# Fitting a nanobody to the ChsH2 OB-fold protein

This site poses a problem of mixed chemistry: a binder must cover nonpolar side chains on a helix and a strand while accommodating the charged and polar groups among them. The target is a ChsH2 C-terminal OB-fold domain-containing protein from Mycobacteriales, possibly just one domain of it, and the binder is a nanobody. All structures and outcomes here are computed predictions, untested by experiment.

Target sequence: MTQAVFGSADLLPIPITTDHDSAPFWAGCAQRKLLVALQADGTPVHPPVLVGTEDGPVRWVEAAGTATLHTWTVVRHPVDPAFPAPYAVVLVALTDFPSVRFLGTLDAETELEAGMPMRVRWEERSGVTIPQWEPDR

Starting nanobody: QVKLQESGGGLVQPGGSLRLSCASSVPVRRAASTGWYRQAPGKQRELVAGIGIEGNTNYADSVKGRFTISRDDAKNTVFLQMNSLTTEDTAVYYCNAFIFQGSTIDLYWGQGTQVTVSS

Folding the sequences together gives this model.
Amino acid sequence: MTQAVFGSADLLPIPITTDHDSAPFWAGCAQRKLLVALQADGTPVHPPVLVGTEDGPVRWVEAAGTATLHTWTVVRHPVDPAFPAPYAVVLVALTDFPSVRFLGTLDAETELEAGMPMRVRWEERSGVTIPQWEPDR
Amino acid sequence: QVKLQESGGGLVQPGGSLRLSCASSVPVRRAASTGWYRQAPGKQRELVAGIGIEGNTNYADSVKGRFTISRDDAKNTVFLQMNSLTTEDTAVYYCNAFIFQGSTIDLYWGQGTQVTVSS
Repeated sequence: MTQAVFGSADLLPIPITTDHDSAPFWAGCAQRKLLVALQADGTPVHPPVLVGTEDGPVRWVEAAGTATLHTWTVVRHPVDPAFPAPYAVVLVALTDFPSVRFLGTLDAETELEAGMPMRVRWEERSGVTIPQWEPDR
Repeated sequence: QVKLQESGGGLVQPGGSLRLSCASSVPVRRAASTGWYRQAPGKQRELVAGIGIEGNTNYADSVKGRFTISRDDAKNTVFLQMNSLTTEDTAVYYCNAFIFQGSTIDLYWGQGTQVTVSS
């Protein structure tokens, strides 16, 4: 659950938003703010897990909402009717928190290049605001 | 300056009930999420229940159907109603909350309250 939600690796139509560890993230998304969880020393915890432990997050801060494209793949064989092929799955790294990475989906015909600038695009799915990623132009 | 204080713990027989309170020095509506955790001797602290800013709730599988988390904004208090208690529920119970502090959301913990389920 938490891994899929924060890596944007969850290709399901509706993320699970009720988890206490991730609730601040979704509260931020509802305001179109991309929040990142931090340990006491400022180290990002992504996905945000282990609340209540020494390594767990204690603070959420707003990230810029910009990233660089790390890699992608084009899915050409449909595996789920909610995601008709073809489409691209992208992996981006935040510019202000490079260890924090998200997955997203794009049209398969989108022109992509490793390292290109990306920005967060807010998508509504059944009353939930989720981050997606698009070329930053 | 933010303070959370648990109360309502104590000794109870198996099958009994308790209601825990987590009183907040600031409005509970400023919490993005409030959670109840428990820690039994020799075990790691675990999340028991959470309640988000929209009132949405979640529960650990071990307590689902027996425990209910709720929030009373007028009293600045989050409650944990615990029914059908077993000896496996014996633990120190802590509340915590992620509370909006201007441009950040910060985590605050209470001091804990002991719950003992024993014949």

Numbering runs sequentially along each chain, not by an antibody scheme. Mutations are always in the binder, and each trial is built on and compared with the best design so far, called the template.

At the start, the binder's CDR1 and framework face the target helix bearing His20 and Pro24, and CDR2 touches target Thr18. CDR3 pairs through its backbone with the target strand at Val58 and Trp60.

## CDR2 beside the helix

Problem 1. Is N58E predicted to strengthen or weaken binding?

Solution. It is predicted to strengthen it, and becomes the template. In CDR2, Asn58 packs on target Thr18 and hydrogen-bonds to its backbone. The longer Glu58 bonds to the backbone of target His20 instead. That bond may outweigh the like charge of target Asp19 nearby.

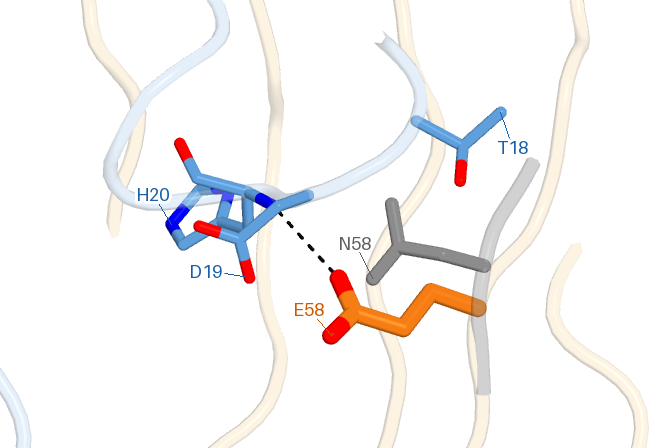
N58E beside target Thr18, Asp19 and His20, with the old side chain gray, the new one orange and target residues blue. Only one of the repeated predictions is pictured each time, with dashes for its possible hydrogen bonds; the text follows the consensus of the predictions, so the two can differ.

## CDR3 and its surroundings

Problem 2. True or false: F100W/I105M would impair recognition of the target.

Solution. False; predicted recognition improves, and both CDR3 mutations enter the template. Phe100 only grazes target Ala27 and Gln31, whereas Trp100 packs on target Leu35. Met105 keeps isoleucine's contacts with target Pro24 and Leu35 and its backbone bond to Trp60, and also packs on that tryptophan. Fuller nonpolar packing is a plausible cause, though neither mutation is tried alone.

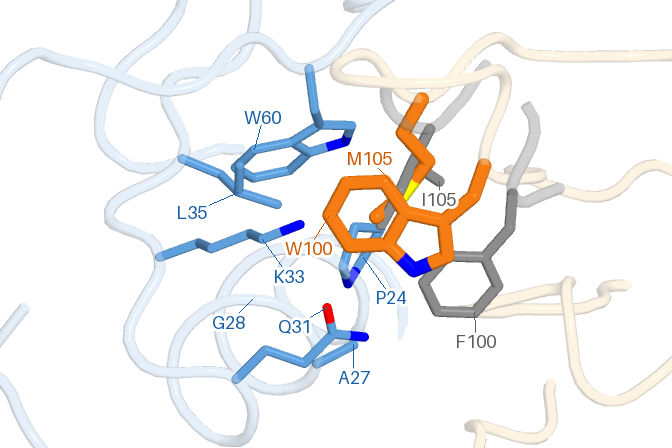
F100W/I105M near target Pro24, Ala27, Gln31, Leu35 and Trp60.

Problem 3. Does F98L lose or gain affinity?

Solution. It loses a great deal of predicted affinity. Phe98 in CDR3 spans target Pro24, Val51, Val58, Arg59 and Trp60, while Leu98 reaches only Pro24 and Trp60. Binder Ala32 and Ser33 also leave target Pro24. In this template, leucine seems to underfill the space.

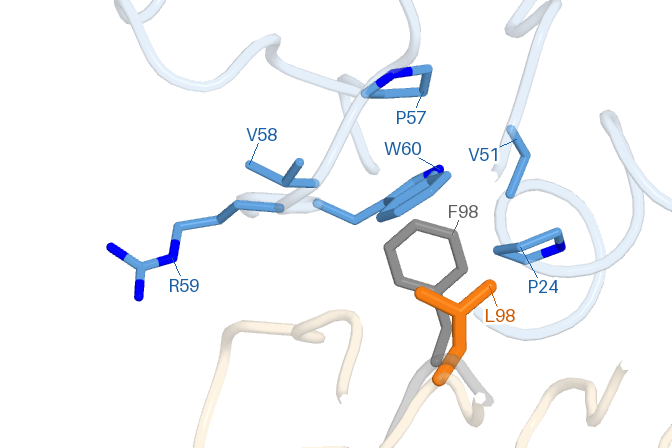
F98L among target Pro24, Val51, Val58, Arg59 and Trp60.

Problem 4. Estimate whether S33A/G50N/E58D/F98D improves, impairs or maintains binding.

Solution. It likely impairs binding severely, and no reliable complex is predicted, so the new contacts are unknown. Replacing Phe98 with aspartate would put a charge against a largely nonpolar patch, and shortening Glu58 could break its backbone bond. The mutations at 33 in CDR1 and 50 in CDR2 may also contribute.

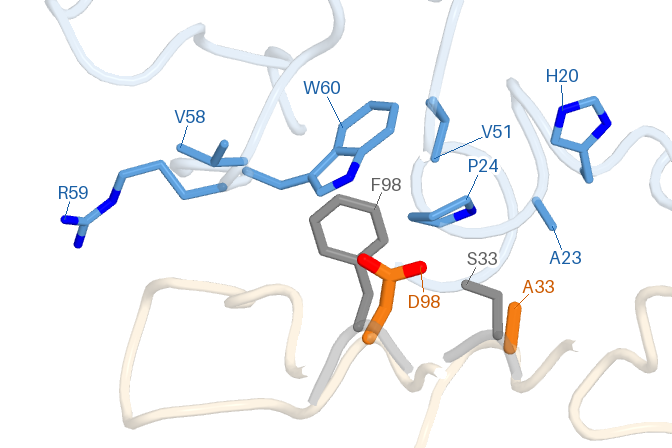
The S33A and F98D sites near target His20, Pro24, Val51 and Trp60.

Problem 5. Up, down or flat: how does D106Y affect binding?

Solution. Down, by prediction. Asp106 in CDR3 forms a salt bridge with target Arg59, whereas Tyr106 only packs against it. Here the ring apparently does not repay the lost charge pairing.

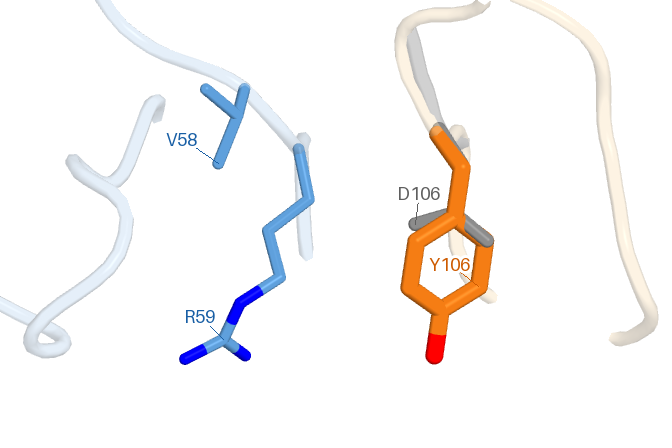
D106Y beside target Val58 and Arg59.

Problem 6. Is A32D/T104D worth making?

Solution. Probably not; binding is predicted to fall sharply. In CDR3, Asp104 keeps threonine's contact with target Val61 and adds a salt bridge to target Arg59. In CDR1, Ala32 rests on target Pro24, but Asp32 lies against target Ala27. Stripping water from a carboxylate beside nonpolar residues may cost more than the bridge returns.

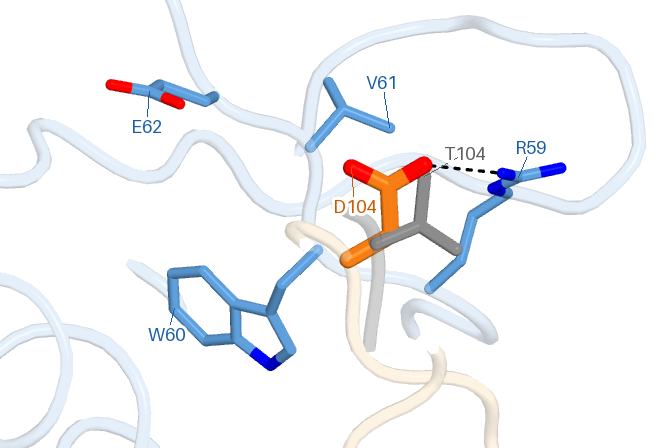
T104D near target Arg59, Trp60, Val61 and Glu62.

## Around the helix and the nonpolar patch

Problem 7. Is G35I/N56R predicted to strengthen or weaken binding?

Solution. It is predicted to weaken it greatly. Ile35 in CDR1 packs on target His20, which glycine hardly reaches. In CDR2, Arg56 trades asparagine's hydrogen bond to the backbone of target Thr17 for packing on Thr18. Crowding at the histidine or the lost bond could be responsible.

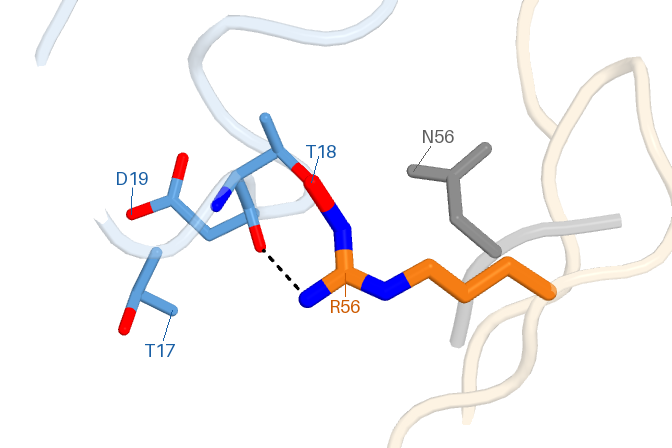
N56R beside target Thr17, Thr18 and Asp19.

Problem 8. True or false: F98K would impair recognition.

Solution. True; predicted recognition is badly impaired. Lys98 touches target Pro24 and Trp60 but loses the ring's contacts with Val51, Val58 and Arg59. It also brings a positive charge with no evident partner, a likely penalty in such a nonpolar setting.

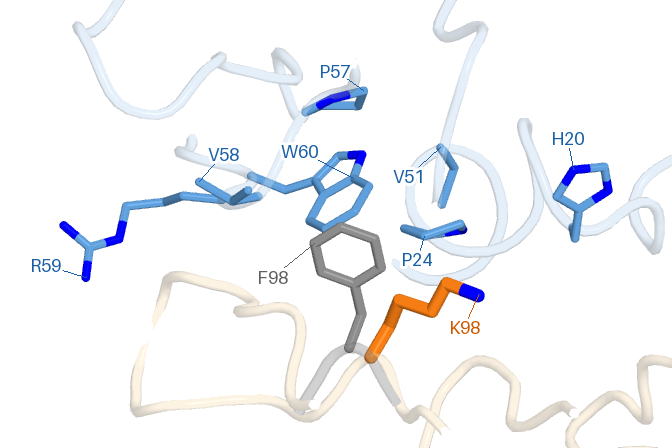
F98K among target His20, Pro24, Val51, Arg59 and Trp60.

Problem 9. Does T34V/I51Q/S103E/L107Y lose or gain affinity?

Solution. It is predicted to lose heavily, with no dependable binding arrangement. In the template, Thr34 (CDR1) and Ile51 (CDR2) only skim target His20, and Ser103 (CDR3) skims target Glu62. Leu107 in CDR3 packs and pairs with target Val58. Repulsion from Glu62 or a disturbed strand pairing is conceivable, but the cause is unresolved.

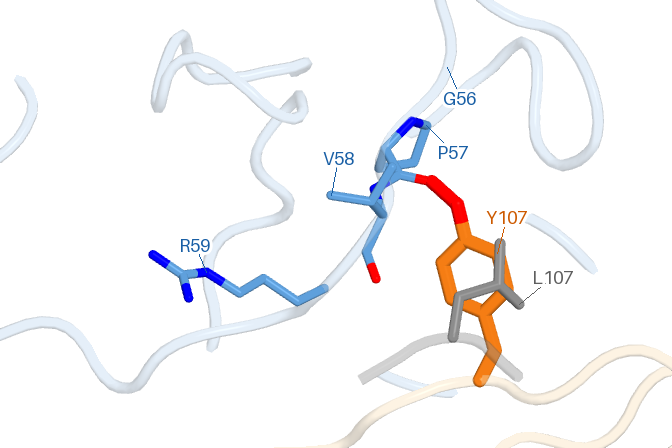
The L107Y site beside target Pro57, Val58 and Arg59.

Problem 10. Estimate whether E58Y/F98L improves, impairs or maintains binding.

Solution. It likely impairs binding substantially. Tyr58 gives up glutamate's backbone bond to target His20 and makes little contact, while Leu98 again reaches only target Pro24 and Trp60. F98L alone already gives a large predicted loss, so the tyrosine's share is unclear.

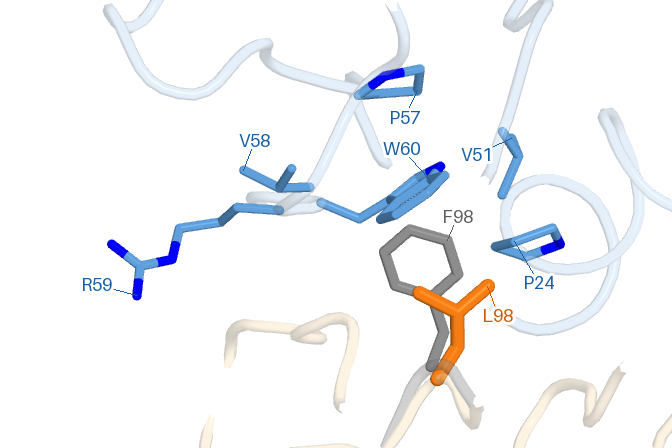
F98L near target Pro24, Val51, Val58 and Trp60.

Problem 11. Up, down or flat: how does F98Y/W100F affect binding?

Solution. Far down, by prediction. Tyr98 hydrogen-bonds to the backbone of target Gly52 and Pro57 but leaves Val58 and Arg59. Phe100 keeps the contact with target Leu35 and adds Ala27 and Gln31. The contacts look favorable and do not readily explain the loss.

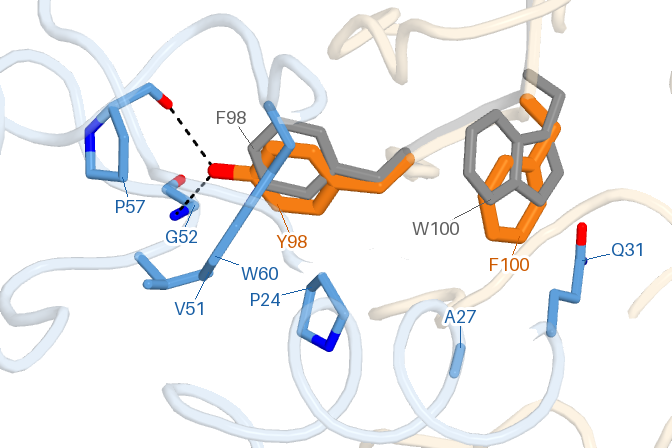
F98Y/W100F near target Pro24, Ala27, Gln31, Gly52, Pro57 and Trp60.

Problem 12. Is G50R worth making?

Solution. Probably not; a steep fall in binding is predicted. Gly50 in CDR2 scarcely meets target His20. Arg50 packs on it, forms a salt bridge with target Asp21 and bonds to the backbone of target Val51. However, binder Leu47 and Glu58 lose their packing and backbone bond, respectively, with His20, suggesting that the bulky arginine displaces its neighbors.

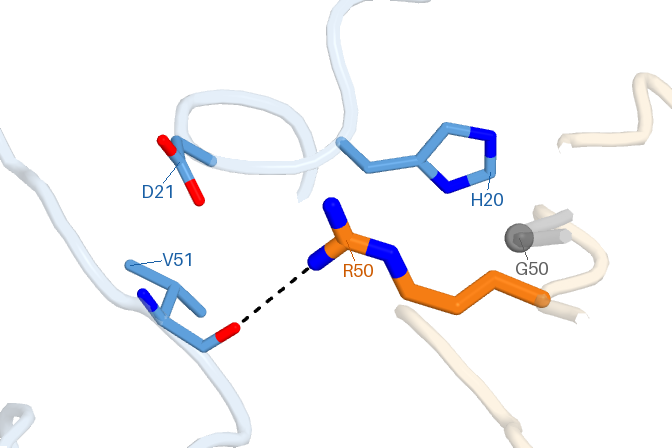
G50R among target His20, Asp21 and Val51.

## CDR1 and CDR3 across the helix and strand

Problem 13. Is T34I/F98L/M105I/D106Y predicted to strengthen or weaken binding?

Solution. It is predicted to strengthen it, and all four mutations enter the template. Leu98 lacks phenylalanine's contacts with target Val58 and Arg59 but now packs on His20, Pro24, Val51 and Trp60. Ile105 keeps methionine's contacts, Tyr106 swaps the salt bridge for packing on target Arg59, and Ile34, like threonine, stays peripheral. Binder Ala32 and Ser33 move from target Pro24 to Ala23 and His20 respectively, the serine forming a hydrogen bond.

F98L and D106Y each lower predicted binding alone, so the gain seems to depend on the combination, perhaps through a reseating against the helix.

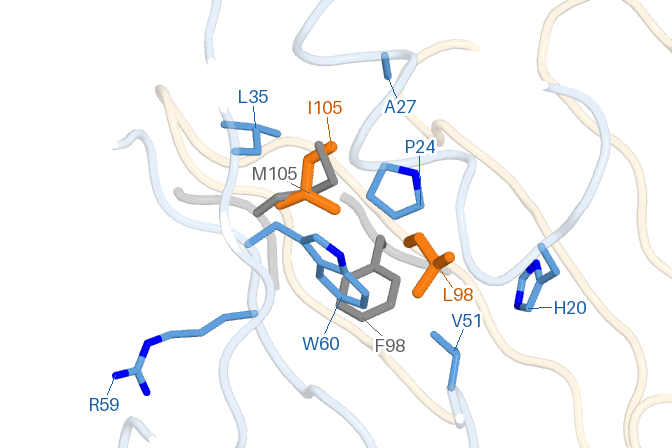
F98L and M105I among target His20, Pro24, Leu35, Val51 and Trp60.

Problem 14. True or false: G35D/N56E/L98A/Y106E would impair recognition.

Solution. True; recognition is predicted to suffer. Ala98 loses nearly all of leucine's packing, and binder Ser33 lets go of target His20. Asp35 stays marginal, Glu56 still touches target Thr18, and Glu106 lies on target Arg59 without a salt bridge. An emptied patch and unpaired charges are both plausible causes.

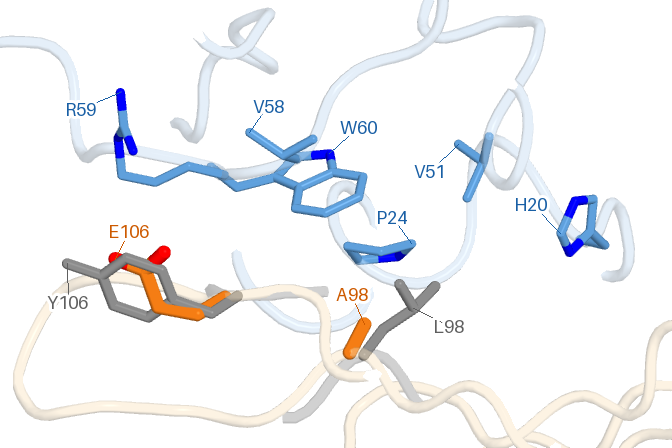
L98A and Y106E near target His20, Pro24, Val51, Arg59 and Trp60.

Problem 15. Does S33H/W100Y/S103W/Y106D lose or gain affinity?

Solution. A large loss is predicted, and the binder's placement becomes uncertain. The mutations remove two serines that hydrogen-bond to target His20 and Lys33, along with the tyrosine on target Arg59. They also shrink Trp100, which in this template covers target Ala27, Gly28, Gln31, Lys33 and Leu35. Any of these could matter.

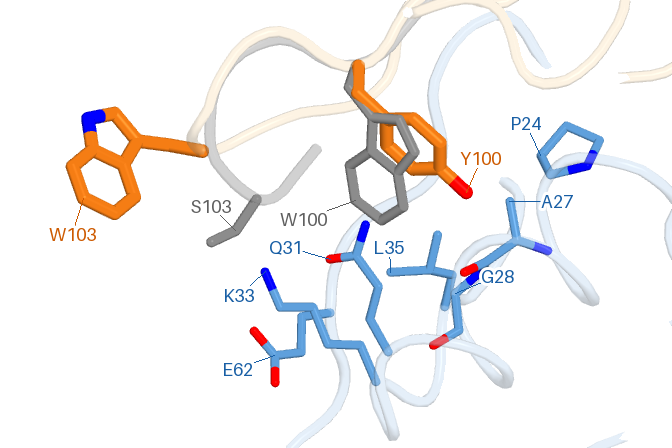
W100Y and S103W, overlaid on the template's pose, near target Ala27, Gln31, Lys33, Leu35 and Glu62.

## The strand edge

Problem 16. Estimate whether Y106F improves, impairs or maintains binding.

Solution. It likely impairs binding greatly. Phe106 still packs on target Arg59, but binder Ser103 loses its hydrogen bond to target Lys33. Only a hydroxyl is removed, so that group may help position CDR3, though no direct bond to the target explains its role.

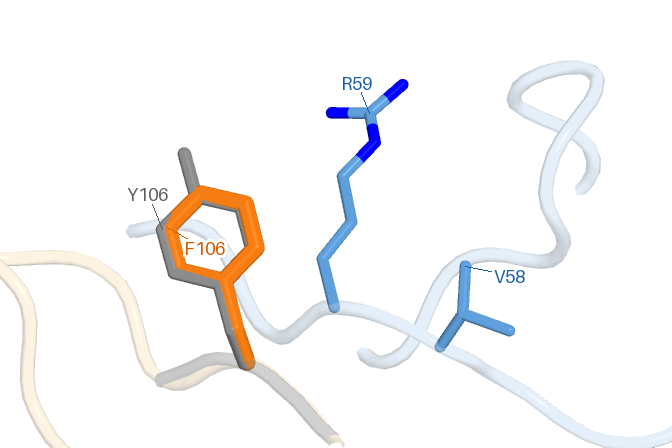
Y106F beside target Val58 and Arg59.

Problem 17. Up, down or flat: how does Y106L affect binding?

Solution. Steeply down, by prediction. Leu106 also packs on target Arg59, and the bond from binder Ser103 to target Lys33 again disappears. Nonpolar contact alone appears insufficient at this position.

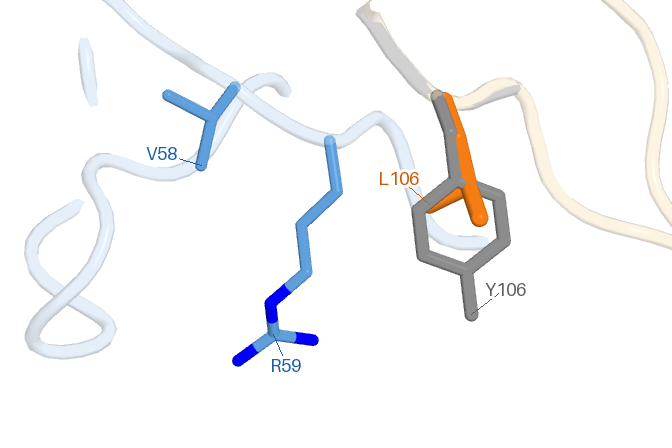
Y106L next to target Val58 and Arg59.

Problem 18. Is I34A/L98S/S103N/L107I worth making?

Solution. Probably not; predicted binding falls. Ala34 remains peripheral, Asn103 keeps the bond to target Lys33, and Ile107 keeps the pairing with target Val58 while adding contacts with Pro57 and Trp60. Ser98, however, abandons most of leucine's packing, and binder Ser33 releases target His20. The underfilled patch is a likely contributor, though not isolated.

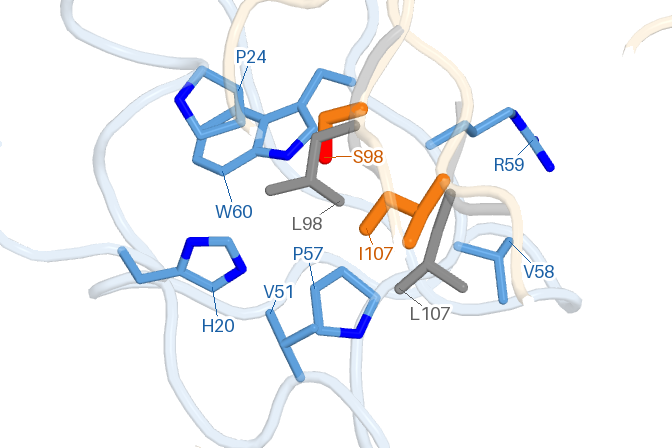
L98S and L107I among target His20, Pro24, Val51, Pro57, Val58 and Trp60.

## The interface as a whole

The best design comes from trial 13 and carries T34I/N58E/F98L/F100W/D106Y, with position 105 back to isoleucine. Its interface is confidently modelled, and it is predicted to bind far better than the start.

Final nanobody: QVKLQESGGGLVQPGGSLRLSCASSVPVRRAASIGWYRQAPGKQRELVAGIGIEGNTEYADSVKGRFTISRDDAKNTVFLQMNSLTTEDTAVYYCNALIWQGSTIYLYWGQGTQVTVSS

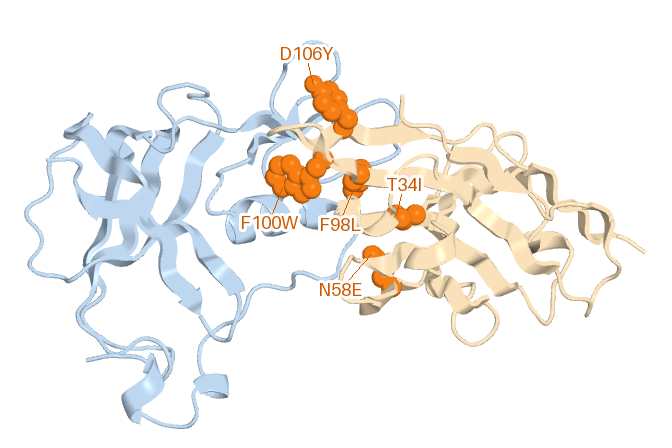
The final complex, with the target pale blue, the binder pale orange and side chains that differ from the start as orange spheres.

The predictions favor a nonpolar CDR3 core. Binder position 98 wants a sizeable hydrophobic side chain against target Pro24, Val51 and Trp60: phenylalanine in the earlier templates, or leucine with its accompanying mutations. Trp100 and Ile105 cover target Leu35, while the backbones of Ile105 and Leu107 pair with the target strand.

Around that core, the favored design hydrogen-bonds to target His20 through Ser33, Asn96 and Glu58, and to target Lys33 through Ser103. Against target Arg59, position 106 favors a side chain with a polar group, aspartate or tyrosine depending on context.

The predictions disfavor charged or very small residues at 98, purely nonpolar ones at 106, and bulk at 50 beside target His20. A new salt bridge seems a poor bargain when it disturbs the surrounding fit.